The target is an RHS repeat-associated core domain protein from Acinetobacter.

Target sequence: MLGGSNIYQYAPNPIEWIDPYGLQATKNTCKVSFGHKITRYVSKAEALAIKANNGLVPIIRSNGKPSAKAIWVNDGSDFNPGKEKTRVVITVTEKGRAILNKNVVNDEMLSGESTHPDGIMVKTNEPGAKGIGRNVVPEFTKEIENICIQTKDSDGKWK

Starting minibinder: SDEEIEEYKEAYKTYENLLKKFLKNMEKALKKGDKVDKWFYEFGKKVLKAIRKAGREFLKENQ

Predicted complex (target, then binder):
């Protein structure tokens, strides 16, 4: 893994990437919820765990150790540096949206430790990428209204 | 489809195995008294329970 590499998950508004003739039809389950949508690009295994848990799950490195101290999501971004072909689309309440803007610090100011357990981290060069601190995860999870799993097919379309 | 079902079965197994390794590592750390690892350990146990339940339900629904 990227050495505790933060997996920045970028999500434009999912509707904006949907082809009205094809992708909307294949993603109806992702469009049934109202509310603010964010994404997280993940392995299929983590996506299923997130769905099963009805909430974010620990990031685990291949050696079985924790990978990062914050869980990164895309809130108006589309950052996918690991080129994952699976993502979760998470719909949150207005309160959940507010949590993503509360107690914000810039990750670059944290002197390489990249820990802000009680708040949200952001990065200057990746607008919309937000790191959710571990103590924020439970209260954020309470505001999740829907979790939808999408996979990228061979044509590059999210279904 | 049968291919899609098999992919899901493998994904459930993959995450479960990774999570079991994670919990084993946390048990070693708990033996040393690390309170931070205890928080991750409890979180991981909750998730393991959830994914096992979901995986079994998936198998029942897809024979």
């Amino acid at each position: 893994m990227l050495g505790g590499s933060n997996i920045y998950q970028y999500a434009p508004n999912p509707i904006e990437w949907i082809d009205p003739y094809g992708l909307q039809a294949t993603k109806n389950t992702c469009k049934v919820s109202f509310g603010h949508k964010i994404t997280r690009y993940v392995s299929k295994a983590e996506a299923l765990a997130i769905k099963a848990n009805n909430g974010l799950v620990p990031i685990i490195r291949s050696n079985g150790k924790p990978s990062a101290k914050a869980i990164w999501v895309n809130d108006g971004s589309d950052f996918n540096p690991g080129k994952e072909k699976t993502r979760v689309v998470i719909t949150v309440t207005e309160k959940g949206r507010a949590i993503l803007n509360k107690n914000v610090v810039n990750d670059e100011m944290l002197s390489g430790e990249s820990t802000h357990p009680d708040g949200i981290m952001v990065k200057t060069n990746e607008p919309g990428a937000k790191g959710i601190g571990r103590n924020v995860v439970p209260e954020f999870t309470k505001e999740i209204e829907n979790i939808c799993i999408q996979t990228k097919d061979s044509d590059g379309k999210w279904k | 489809s049968d291919e899609e079902i098999e992919e899901y079965k493998e994904a459930y197994k993959t995450y479960e195995n990774l999570l079991k390794k994670f919990l084993k590592n946390m048990e070693k750390a708990l033996k040393k008294g690390d309170k931070v690892d205890k928080w991750f350990y409890e979180f991981g146990k909750k998730v393991l329970k959830a994914i096992r339940k979901a995986g079994r339900e998936f198998l029942k629904e897809n024979q």

All structures and binding outcomes here are computed predictions, not experimental measurements.

What does Tyr12Phe do to the starting design, our first template? Tyr12, in the binder's first helix, rests on the target's Leu48. The calculation disfavors the mutation. Phe12 contacts the target's Tyr21 instead, which suggests that the hydroxyl helps keep the ring by Leu48.

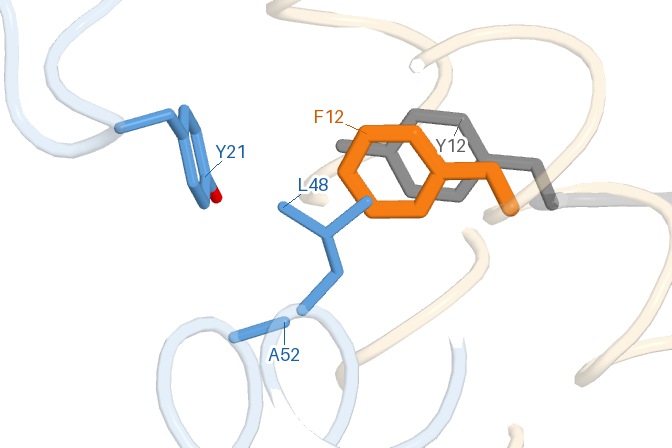
Tyr12Phe near the target's Tyr21, Leu48 and Ala52, with the old side chain gray, the new one orange and target residues blue. Only one of the repeated predictions is pictured each time, with dashes for its possible hydrogen bonds; only those that persist from model to model count as bonds in the text.

How does Asn25Gln fare? Further along that helix, Asn25 hydrogen-bonds to the backbone of Gly64 in a target loop. Computed binding goes down. Gln25 only grazes Asn63, Gly64 and Lys65, so the longer amide seems to give up the bond without gaining useful packing.

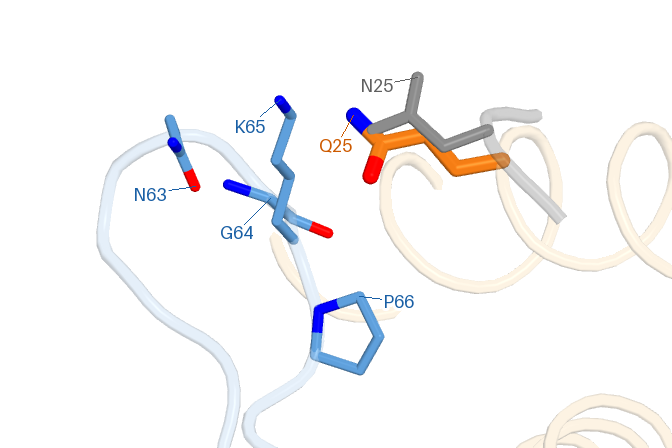
Asn25Gln beside the target's Asn63, Gly64, Lys65 and Pro66.

What follows from Glu7His? Glu7, early in the first helix, forms a salt bridge with the target's Lys44. This candidate is disfavored by the calculation. His7 hardly reaches the lysine, and probably offers nothing to replace the bridge.

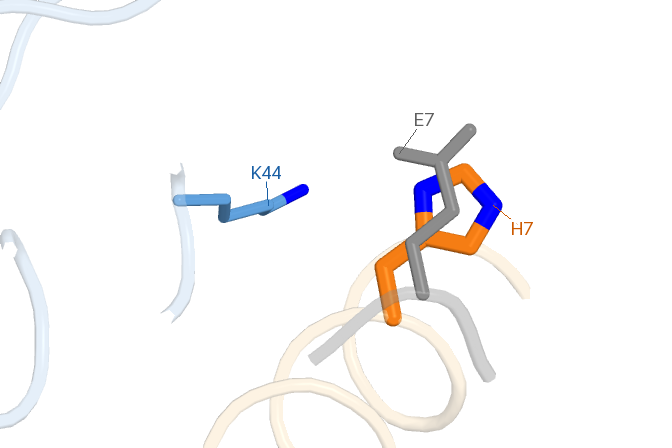
Glu7His with the target's Lys44.

What about Val47Phe, in the binder's second helix? Val47 lies against the target's Val57. Computed binding falls sharply. No reliable bound arrangement emerges, so the new contacts are unknown, though the ring may be too bulky for this spot.

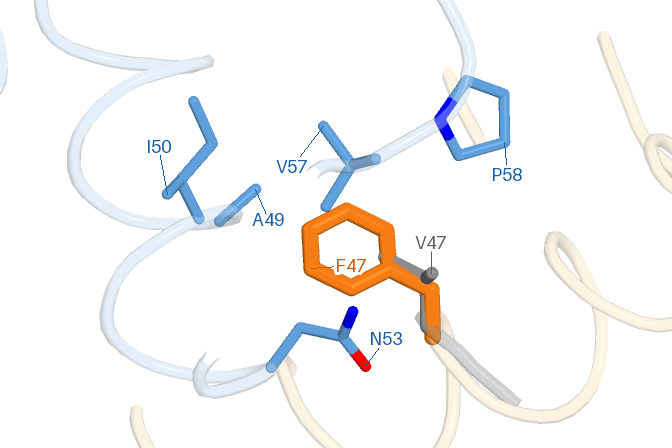
Val47Phe overlaid on the template's pose, near the target's Ala49, Asn53, Val57 and Pro58.

What is the effect of Trp39His? Trp39, also in the second helix, leans on the target's Arg134. The calculation favors the template. His39 makes no lasting contact, and although the binder's Phe40 now meets Arg134, that apparently does not make up for the broad indole surface.

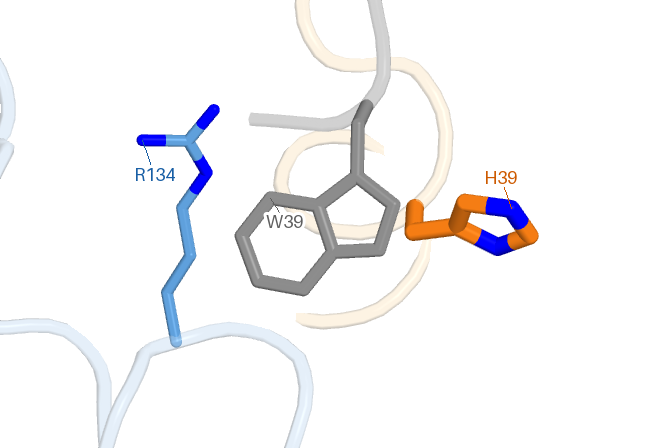
Trp39His with the target's Arg134.

Where does Phe22Leu lead? Phe22, in the first helix, covers Ile60 and Pro66 of the target loop. Computed binding drops. Leu22 touches both and adds Lys65, but the binder's Asn25 loses its bond to Gly64. The aromatic ring may seat this loop better.

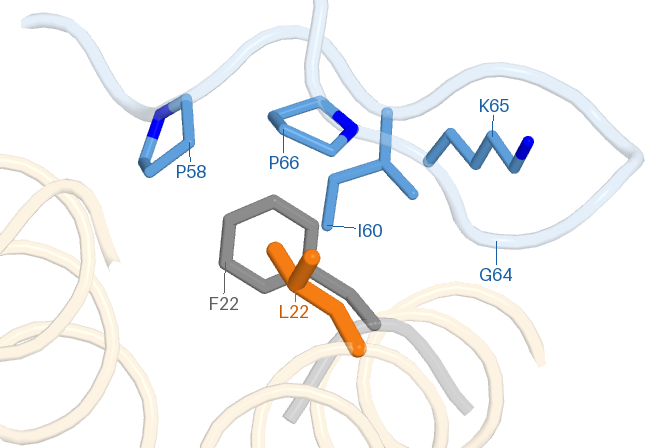
Phe22Leu among the target's Pro58, Ile60, Gly64, Lys65 and Pro66.

How do Glu7Asp and Leu18Arg behave together? Glu7 pairs with the target's Lys44, while Leu18, midway along the first helix, contacts Ile60 and Ser62. The pair is disfavored by the calculation. The shorter Asp7 scarcely meets Lys44, and Arg18 keeps leucine's partners but brings a charge beside the nonpolar Ile60. Either could be responsible.

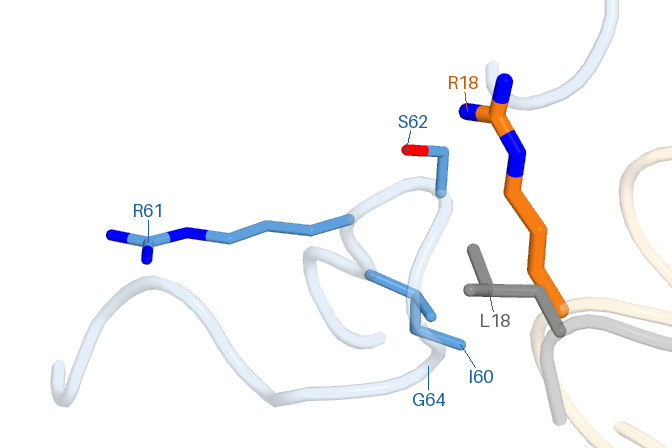
Leu18Arg near the target's Ile60, Arg61, Ser62 and Gly64.

And Leu18Thr alone, at the same contact with Ile60 and Ser62? Computed binding declines. Thr18 keeps only Ile60, and the binder's Lys21 and Asn25 lose their contacts with Gly64. A smaller, more polar side chain likely supports the loop less well.

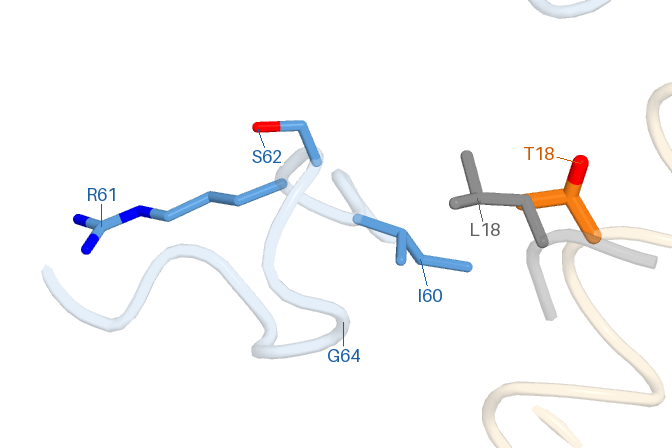
Leu18Thr near the target's Ile60, Arg61, Ser62 and Gly64.

What happens when Glu7Lys reverses the charge of Lys44's salt-bridge partner? The calculation disfavors this candidate. Lys7 has no stable contact with the target, plausibly because the two positive side chains avoid each other.

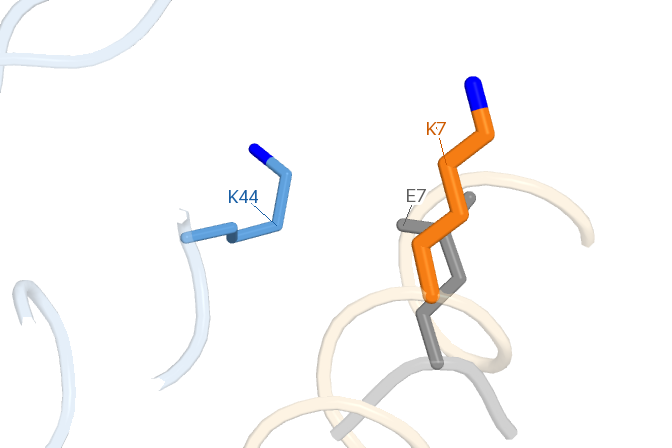
Glu7Lys with the target's Lys44.

What does Asn25His make of the site where asparagine bonds to the target's Gly64 backbone? Computed binding goes up, and this candidate becomes the template. His25 packs against Gly64 and Lys65 and hydrogen-bonds to the backbone of Asn63. The binder's Phe22 gains a backbone-to-backbone bond with Gly64, while its Trp39 bonds to Asn135 and its Phe43 reaches Val137. The ring probably gives the loop a better surface to settle against.

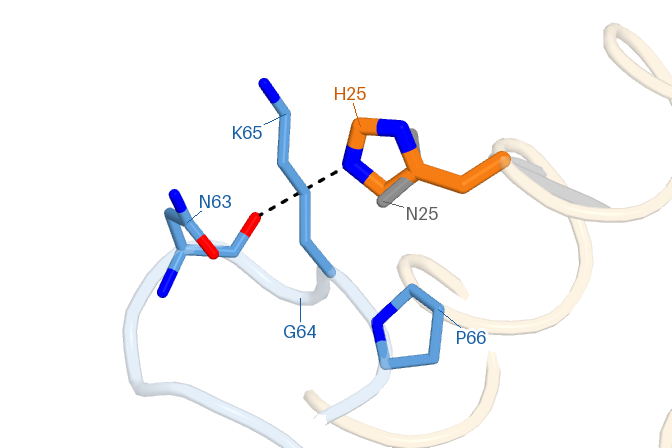
Asn25His by the target's Asn63, Gly64, Lys65 and Pro66, with the earlier binder overlaid on the new pose.

How does the pairing of Tyr12His and Lys53Arg turn out? Tyr12 sits on the target's Leu48, whereas Lys53, in the second helix, has no regular partner. Computed binding goes down. His12 just brushes Tyr21 and Leu48, Arg53 stays unengaged, and the hydrogen bonds from the binder's Phe22 and Trp39 disappear. Poorer cover of Leu48 is a plausible cause, but the mutations are not tested separately.

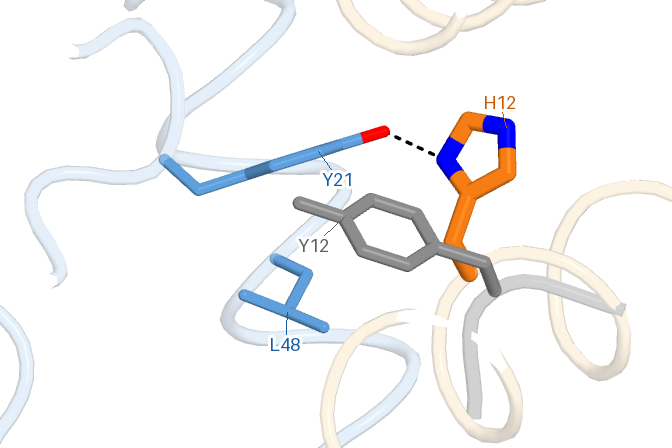
Tyr12His with the target's Tyr21 and Leu48.

What comes of Leu19Ala with Phe40Asp? Leu19, in the first helix, touches the target's Ile60, and Phe40, in the second, touches Pro58. The calculation favors the pair, and both are carried forward. Ala19 no longer engages the target, but Asp40 forms a salt bridge with Arg134, and the binder's Trp39 gains Pro58 and Val137. Backbone bonds to the target's Pro58 and Gly64 are lost. The charge pairing and added tryptophan packing may outweigh those losses, though neither mutation can be credited alone.

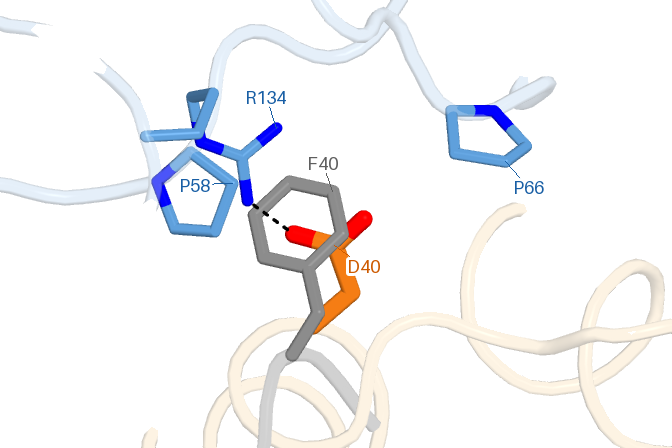
Phe40Asp near the target's Pro58, Pro66 and Arg134.

What does Phe43Glu change? Phe43, in the second helix, lies against the target's Asn53, Val57 and Pro58. Computed binding rises markedly, making this the new template. Glu43 hydrogen-bonds to Asn53 while still packing on Pro58. The binder's Phe22 regains its bond to Gly64, its Tyr15 meets Ile60, and its Asp37 meets Arg134. Glutamate seems to suit this mixed surface, offering methylenes to the proline and a carboxylate to the amide.

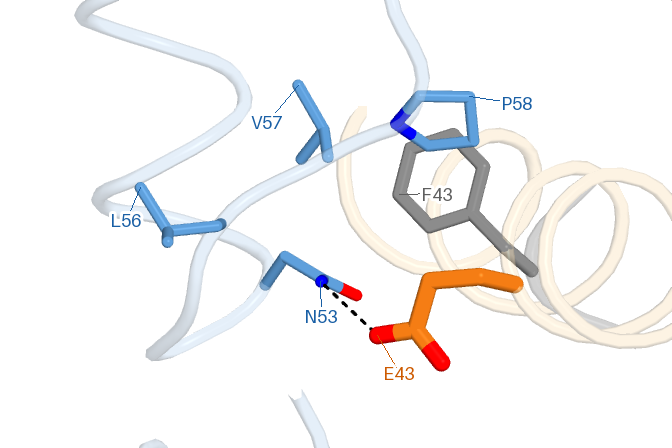
Phe43Glu among the target's Asn53, Leu56, Val57 and Pro58.

How does His25Leu compare? In this template, His25 rests on the target's Gly64 and Lys65. Computed binding is essentially unchanged, so histidine stays. Leu25 keeps both contacts, and the binder's Tyr15 gains a bond to the Pro58 backbone as its Phe22 loses the one to Gly64. Packing against the loop, more than the imidazole itself, appears to matter here.

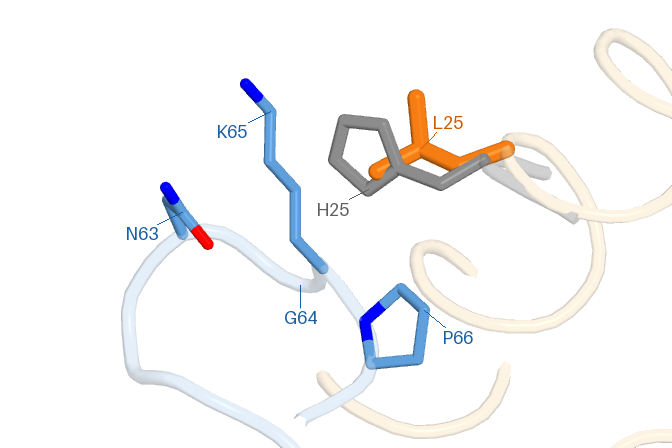
His25Leu beside the target's Asn63, Gly64, Lys65 and Pro66.

What do Glu4His and Asp37Tyr bring? Glu4, near the binder's N-terminus, has no consistent target contact, and Asp37, in the loop between its helices, touches Arg134. The calculation shows no clear preference, and the template is kept. His4 remains unengaged, while Tyr37 contacts both Ala68 and Arg134. The contacts do not explain why the added packing brings no predicted gain.

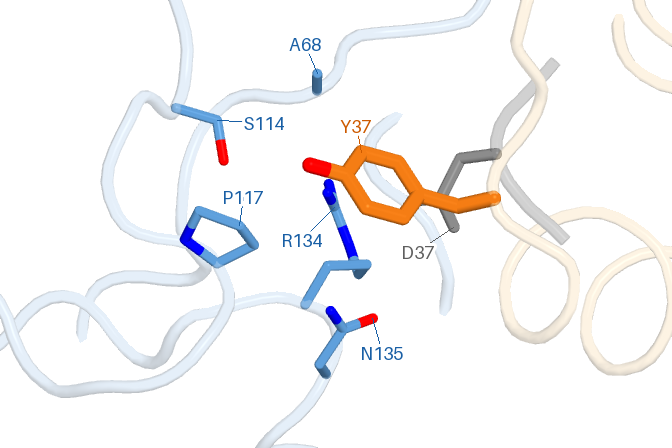
Asp37Tyr near the target's Ala68, Arg134 and Asn135.

What results from Glu7Val, at the salt bridge to the target's Lys44? Computed binding holds about level, and Glu7 is retained. Val7 packs against the lysine, presumably along its hydrocarbon stem. Unlike histidine, aspartate and lysine in the starting design, valine maintains a real contact, so the charge may be dispensable, at least in this template.

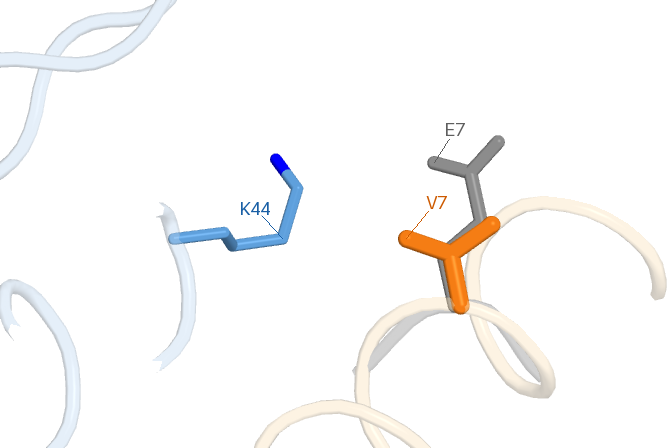
Glu7Val with the target's Lys44.

The best design overall carries Leu19Ala, Asn25His, Phe40Asp and Phe43Glu. The calculation strongly favors it over the start and models its interface with confidence.

Final sequence: SDEEIEEYKEAYKTYENLAKKFLKHMEKALKKGDKVDKWDYEEGKKVLKAIRKAGREFLKENQ

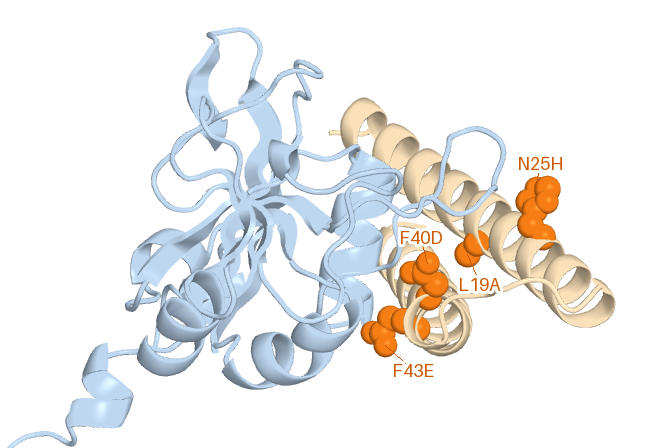
The final complex, with the target pale blue, the binder pale orange and side chains that differ from the start as orange spheres.

Against the target helix running from Lys44, the predictions favor a binder that stays in contact with that lysine, through glutamate or valine at position 7, and covers Leu48 with Tyr12. The binder's Tyr8, Ala11, Thr14, Tyr15, Ala50 and Ile51 also line this helix, though they are never varied. Along the target loop from Ile60 to Pro66, the favored side chains are Leu18, an aromatic Phe22, and histidine or leucine at 25.

On the binder's second helix, the predictions favor a large Trp39, which in the final model spreads over the target's Leu56 to Pro58, Ile71, Arg134, Val137 and Pro138. They also favor Asp40 facing Arg134 (tested only with Ala19), a compact Val47, and above all Glu43, which bonds to the target's Asn53, as does the binder's Lys46. They argue against histidine or lysine at 7, glutamine at 25, smaller side chains at 12, 18, 22 and 39, and especially a bulky ring at 47.